The target, a NUDIX-family hydrolase from Rhodobacterales (possibly a single domain of it): MLAKFWNNFVAPLVRRPPRFQVAALCYRETGPGLEVLLITSLETKRWILPKGWPKSGLDAEGTALDEAWEEAGIRPADGTEGLIGRYRYAKRLRGSVPVQTDVDVYAFEGAALQDDYPEAGRRERRWMSPDEAADLVEEDQLKTLLRDFPVTLRAMQRG

The starting design, an 83-residue minibinder: SYLAELQADMDEIYSNMDKIFALGENSDDEEERAIIAKHRDRYEALKRDHEQFKREGGDSYEKLQGLYEDLMVFLHEFEADIQ

The predicted pose of the binder on its target:
């Protein structure tokens, strides 16, 4: 029976996510409070973090910074906070085939947004509170990561 | 490395799929043999592309990610037939 062999030896590997993407959580401090930057995805126009697959010649954090530049036109103001969490989402391939994907999230305080960057005009980008960002993203784990972010940031800055 | 880990996952998938194709090709069940025959050409093309990637150095995340996505689409369609 092919199905039994599939369920025992192939299905677990398919349901195990590929290694991961990396994402950038870009933040800023304002008078009213902490804000984070979201962008829209190209095809479904969902609110997401800048993210992508690891790139040749960059470590995970370097990839996250490069994606923030390419997709959102933003660079660190002064260093980075490092890895703050992980979430999982279902990436849709052609034919609506879902693939589970883990995303490691790196945070940094952003410098001013630039208007001239690789994906300018292809995505919307918006500063918003962590709670508003959590309401707009779809992934439950990302919602939690965003809602917890003010506490996480304070802990990392003291640490 | 991240690239090496994805390659290892894909190698394990291909190893187990080779066993499925061998079992189904020699199966007493005509339906199982038909499923294997239906998917043989696409499966062999995926393997050829993956081996070509390795021969070319195997160092592009973008190319490997594309090969992984093609494999996942194939596996999804194959699973639908064997359910």
């Amino acid at each position: 029976m092919l199905a039994k062999f599939w369920n025992n030896f192939v299905a677990p590997l398919v349901r195990r996510p590929p290694r991961f993407q990396v994402a950038a959580l870009c933040y800023r401090e304002t008078g009213p409070g902490l804000e984070v930057l979201l962008i829209t995805s190209l095809e479904t126009k969902r609110w997401i973090l800048p993210k992508g697959w690891p790139k040749s010649g960059l470590d995970a954090e370097g990839t996250a910074l490069d994606e923030a530049w390419e997709e959102a036109g933003i660079r660190p103001a002064d260093g980075t906070e490092g890895l703050i969490g992980r979430y999982r989402y279902a990436k849709r391939l052609r034919g609506s085939v879902p693939v589970q994907t883990d995303v490691d999230v790196y945070a940094f305080e952003g410098a001013a947004l630039q208007d001239d960057y690789p994906e300018a005009g292809r995505r919307e980008r918006r500063w918003m509170s962590p709670d508003e960002a959590a309401d707009l993203v779809e992934e439950d784990q990302l919602k939690t990561l965003l809602r917890d972010f003010p506490v996480t940031l304070r802990a990392m800055q003291r640490g | 490395s991240y690239l090496a880990e994805l390659q290892a996952d894909m190698d394990e998938i291909y190893s187990n799929m080779d066993k499925i194709f061998a079992l189904g090709e020699n199966s007493d069940d005509e339906e199982e043999r038909a499923i294997i025959a239906k998917h043989r050409d696409r499966y062999e093309a995926l393997k050829r592309d993956h081996e070509q990637f390795k021969r070319e150095g195997g160092d592009s995340y973008e190319k490997l990610q594309g090969l992984y996505e093609d494999l996942m689409v194939f596996l999804h369609e194959f699973e639908a037939d064997i359910q």

The site takes in the target's greasy N-terminal helix (L2, F5, W6, F9, V10, L13 and V14), the following stretch from P18 to V22, a loop bearing W53 and P54, and strand residues from K91 to V99. Basic side chains such as R16, R19, K91 and R94 lie among the nonpolar ones. The binder has three helices and meets this surface mainly with helices 1 and 3. All the structures and effects described here are computational predictions, evaluated at the interface, and none has been measured.

The first step, L23E in binder helix 1, leaves predicted binding essentially unchanged. The leucine lies against target F5, whereas the glutamate only grazes target M1. That nonpolar contact seems dispensable, perhaps because binder K19 and I20 also cover F5. The starting design remains the best design so far.

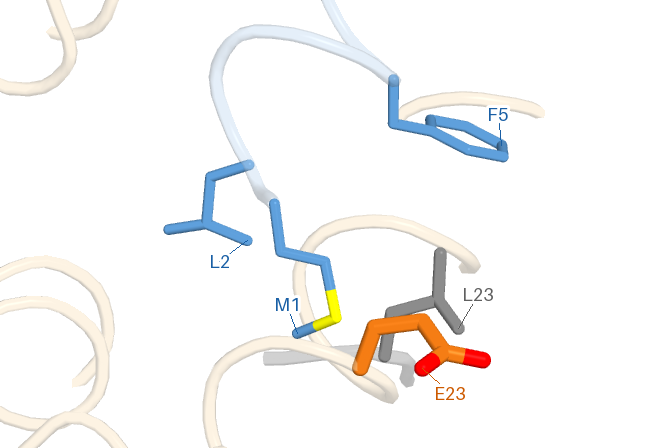
L23E near target M1, L2 and F5, with the old side chain in gray, the new one in orange and target residues in blue. These views use one predicted model apiece and draw its polar contacts as dashes; a bond that most other predictions lack is treated as absent in the text.

E56D/D70E/M72I/V73I is computed to be favorable. In helix 3, binder E70 keeps the aspartate's salt bridge to target R94, with a longer reach. Binder M72 rests on target V99, while I72 lightly brushes V14, L93, V97 and V99. The larger side chain at 73 stays on target L93 and exchanges V97 for R94. Position 56, in helix 2, has no lasting contact either way, and binder Q65 gains one with target R19. A better fit along the target's strands is plausible, though no single mutation can take the credit. All four are carried forward.

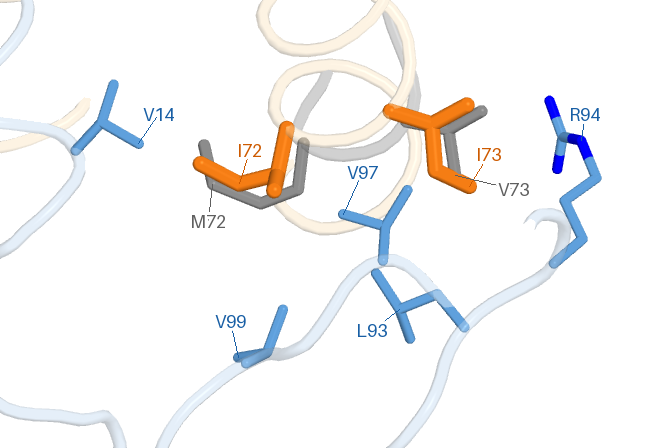
M72I and V73I beside target V14, L93, R94, V97 and V99.

E69M/I73A is predicted to destabilize the complex severely. Before the change, binder E69 forms a salt bridge with target K91, and both E69 and I73 lie against target L93. Afterward, the binder cannot be placed reliably, so there are no new contacts to read. Removing a charge pair and nonpolar bulk from the same patch may be too much, and the pair is discarded.

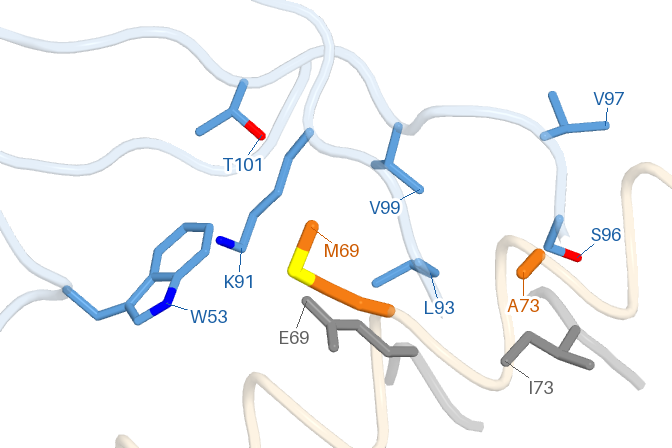
E69M and I73A among target residues including W53, K91, L93, V97 and V99.

With S60D, the complex is predicted to be about as stable as before. This binder loop position makes no consistent contact with the target as serine or aspartate, so the added charge has no evident partner. S60 stays.

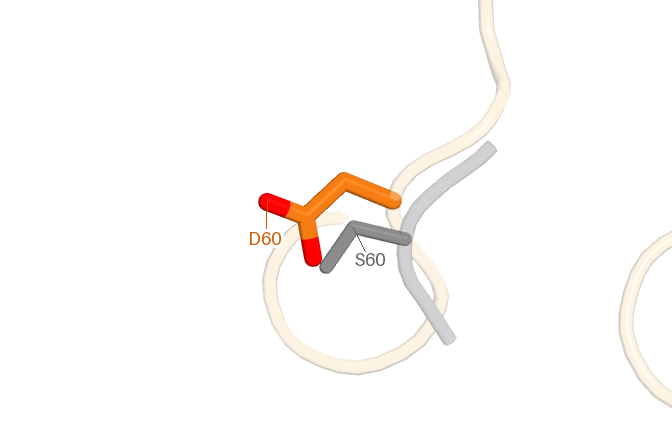
S60D, with no target residue near enough to be drawn.

I20L/E31K also makes no real difference to predicted binding. Like the isoleucine, binder L20 covers target F5 and W6, and it reaches L2 as well. Position 31 in helix 2 stays clear of the target with either charge. Elsewhere, binder L6 loses its contact with target R19, and binder N16 its packing against target F9. The gain and losses may offset each other, and neither mutation is kept.

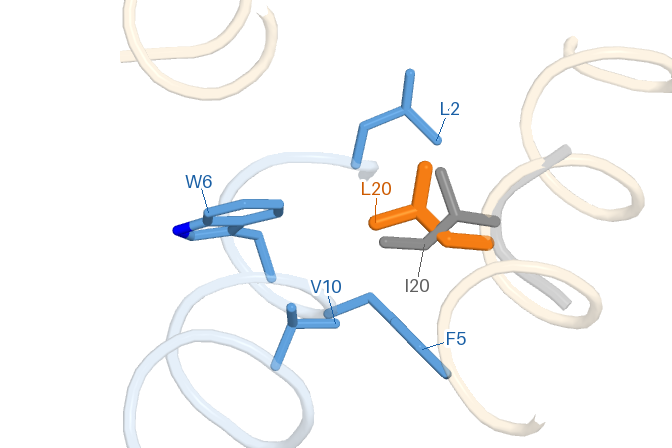
I20L next to target L2, F5, W6 and V10.

The design carrying E5V/Q7L in helix 1 is predicted to bind more tightly. Position 5 goes from skimming target F20 to skimming P18, and position 7 has no stable contact before or after. More happens nearby: binder Y2 gains target V22, and binder L6 and D9 settle against target P18. Meanwhile, binder E12 loses its salt bridge to target R16, and binder I36 and Q65 lose target L2 and R19, respectively. The mutated residues' own contacts explain little, but helix 1 may now sit better on the nonpolar surface around P18. This becomes the best design so far.

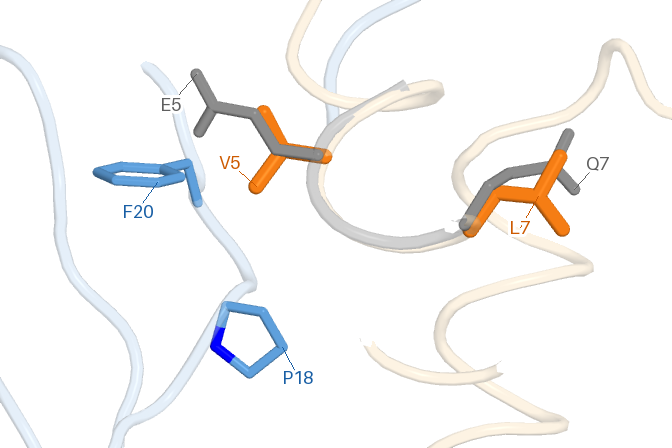
E5V and Q7L with target P18 and F20.

D59L/F78S is computed to be unfavorable. In the binder's loop, D59 makes a backbone hydrogen bond to target S56, which L59 only just reaches. In helix 3, S78 still meets target W6 but offers its ring far less surface than phenylalanine does. Binder Y2 also loses target V22, A60 and a hydrogen bond to D104, and gains elsewhere apparently fail to compensate. Either mutation could be responsible, and both are dropped.

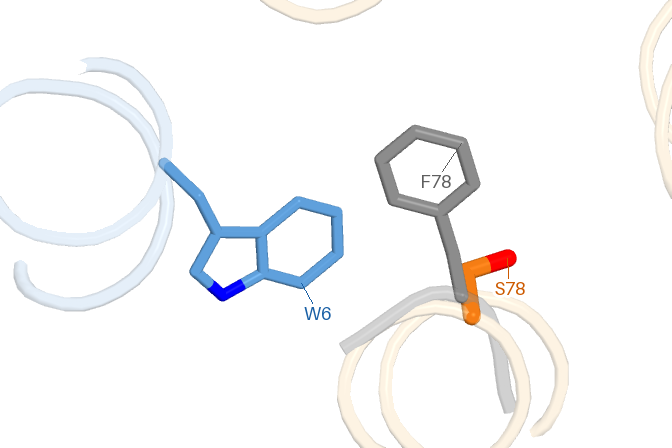
F78S against target W6.

Y61G, at the start of helix 3, is predicted to bind much more weakly. The tyrosine nestles against target R19, W53 and P54 and hydrogen-bonds to the backbone of F20. Glycine retains only a faint contact with W53, and binder Y2 again loses target V22, A60 and D104. The ring probably both fills this part of the site and steadies the neighboring helix, so Y61 stays.

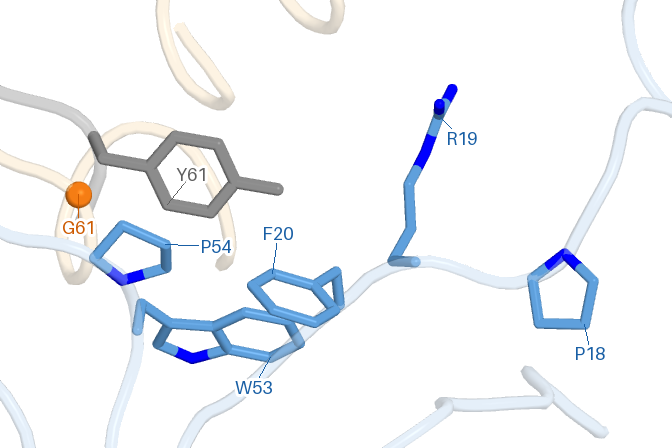
Y61G amid target P18, R19, F20, W53 and P54.

The conservative mutation I82V, near the binder's C-terminus, is predicted to destabilize the complex. Both side chains contact target L2 and W6, while target R19 exchanges binder Y61 for Q65. With the same partners at position 82, the cause is uncertain, but valine is one carbon smaller and may fill the space less well. The isoleucine is retained.

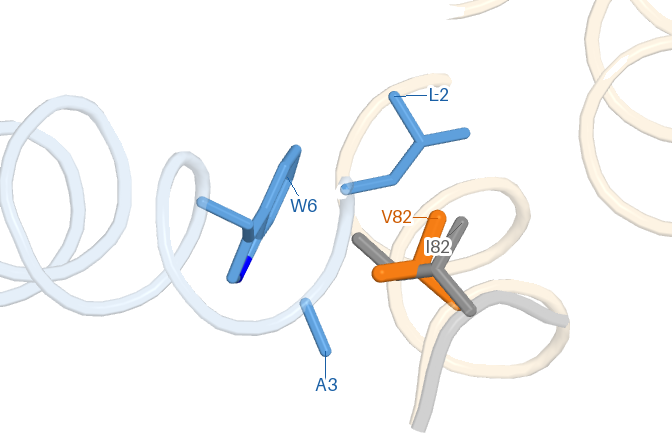
I82V alongside target L2, A3 and W6.

Weaker binding is predicted for N16Q/E70D. Binder N16 hydrogen-bonds to the backbone of target F9, whereas the longer Q16 lies against F9 and L13 without that bond. Shortening binder E70 reduces its salt bridge with target R94 to a glancing contact. Among other shifts, binder Y61 and E69 lose their packing against target R19. Side-chain length may matter for either polar interaction, although aspartate did reach R94 in the starting design. The pair is set aside.

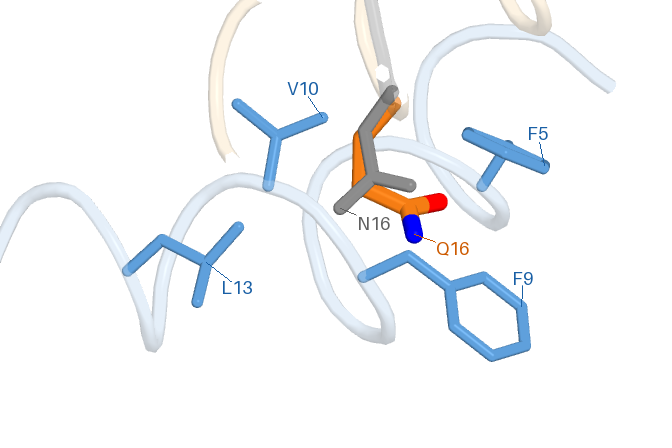
N16Q facing target F5, F9, V10 and L13.

E69H/F78Y is computed to be strongly unfavorable. In the best design so far, binder E69 forms salt bridges with both target R19 and K91. Histidine touches target W53, K91 and L93 but forms neither bridge. Binder Y78 remains on target W6, as the phenylalanine does, while binder Y2, L6 and Y61 each lose a contact. The missing negative charge is a likely cause, consistent with E69M/I73A, but neither step tests position 69 alone. Neither mutation goes forward.

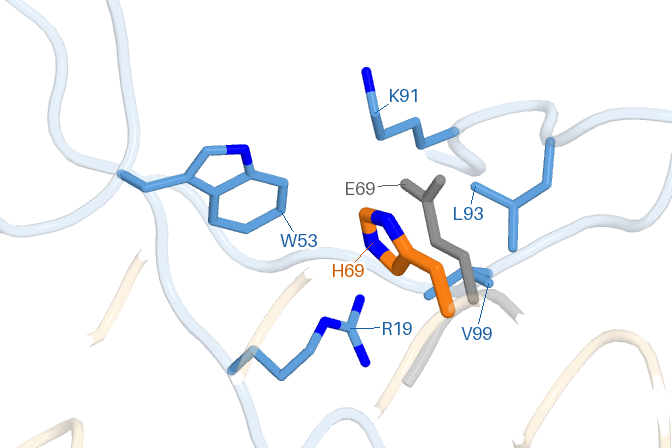
E69H surrounded by target R19, W53, K91, L93 and V99.

A large loss of predicted stability follows L75Q in helix 3. The leucine sits against target W6, and the glutamine contacts both W6 and V14. Touching more residues need not help: the polar amide now lies in a greasy patch, where it probably gives up water without finding hydrogen-bond partners. Helix 1 also loses contacts with target P18 and V22, and a new salt bridge from binder E79 to target R15 does not rescue the design. L75 is kept.

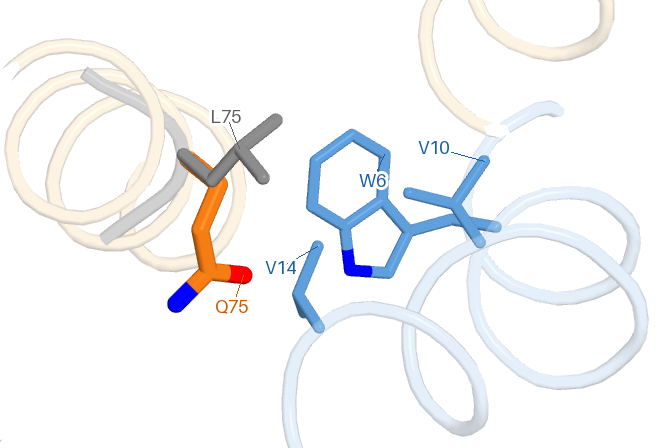
L75Q beside target W6, V10 and V14.

L23F is predicted to bind more weakly. Here binder L23 contacts target M1 and F5, while the phenylalanine contacts M1 and L2. Losing F5 is unlikely to be the whole explanation, since L23E lost it at no predicted cost. The bulky, rigid ring may instead fit awkwardly against the target's N-terminus. The leucine remains.

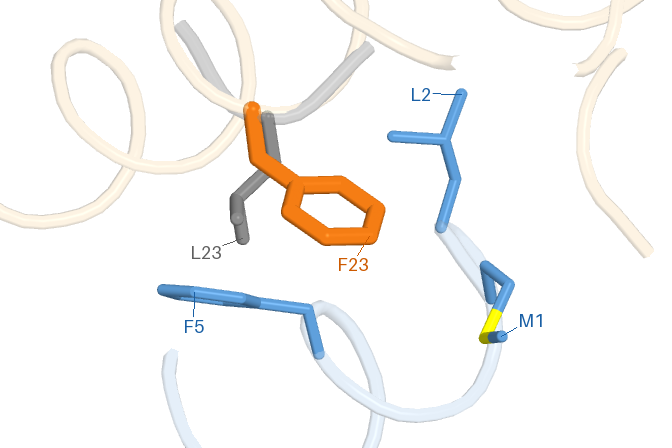
L23F near target M1, L2 and F5.

L6I/I20K/E70K/I72Y is predicted to destabilize the complex greatly. The original binder residues all have partners on the target: L6 has P18, I20 has F5 and W6, E70 has R94, and I72 has V14. The variant yields no trustworthy binding arrangement. K20 would bring charge to an aromatic patch, K70 would face another positive charge, and Y72 might crowd its neighbors. These possibilities cannot be separated, and the whole set is dropped.

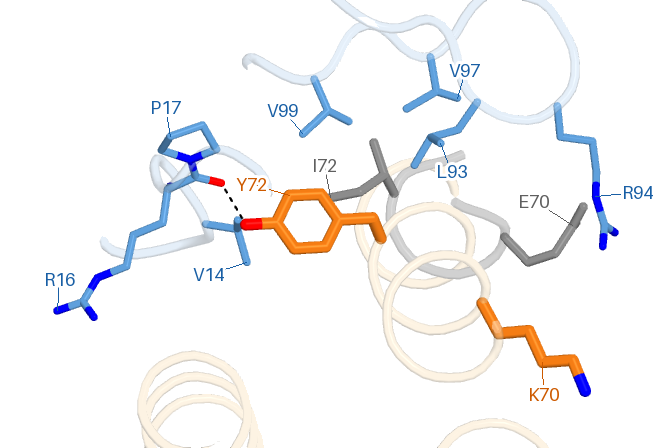
I72Y and E70K with target residues including V14, L93, R94, V97 and V99.

D9A, in helix 1, is predicted to stabilize the complex. The aspartate forms a salt bridge with target R16 and lies against P18. Alanine keeps only the P18 contact, and binder L23 loses touch with target M1. The contacts alone do not explain the gain. Alanine favors helices, however, and avoids holding a carboxylate against a nonpolar proline, which may outweigh the lost bridge. The mutation is kept.

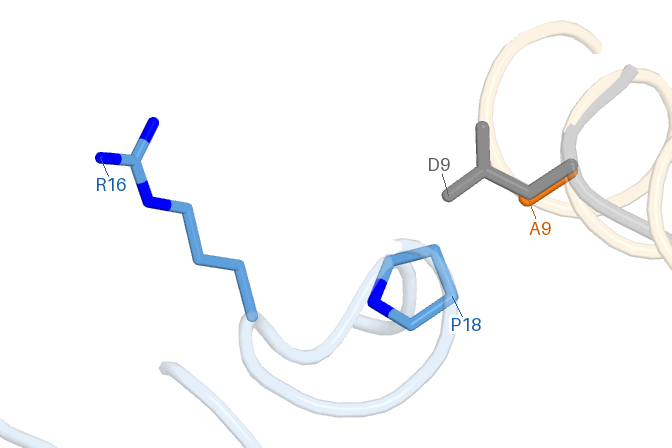
D9A next to target R16 and P18.

The best design overall carries E5V/Q7L/D9A/E56D/D70E/M72I/V73I. It has a confidently modelled interface and is predicted to bind much more tightly than the starting design.

Its sequence: SYLAVLLAAMDEIYSNMDKIFALGENSDDEEERAIIAKHRDRYEALKRDHEQFKRDGGDSYEKLQGLYEELIIFLHEFEADIQ

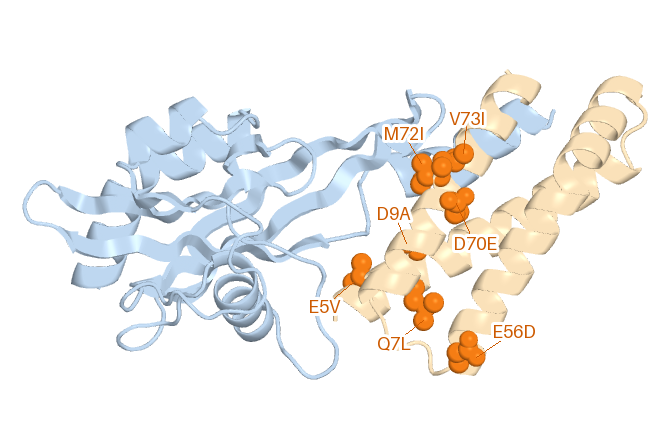
The final complex, with the target in pale blue, the binder in pale orange and side chains that differ from the start as orange spheres.

For this target, the predictions favor well-fitted nonpolar cover for the N-terminal helix. Binder M17, I20, L75, F78 and I82 surround target W6, and single mutations support leucine over glutamine at 75 and isoleucine over valine at 82. Around target P18, binder L6 and a small, uncharged residue at 9 appear to suit. Binder Y61 is a strongly supported aromatic anchor against target R19, W53 and P54. Binder Y2, though never mutated, loses target V22 in several designs predicted to be weaker.

Along the strands, the predictions favor isoleucines at binder 72 and 73, with glutamates at 69 (for target R19 and K91) and 70 (for R94). Binder N16 supplies a hydrogen bond to the backbone of target F9. The evidence for all of these comes from combined mutations and is less certain. Binder positions 31 and 60 appear tolerant, and 23 accepts glutamate. The predictions argue against a bulky ring at 23, polar groups beside the target's W6 and V14, smaller side chains at the anchors, and removing the acids that face K91 and R94. Not every salt bridge needs saving, though: the favored design does without those to target R16.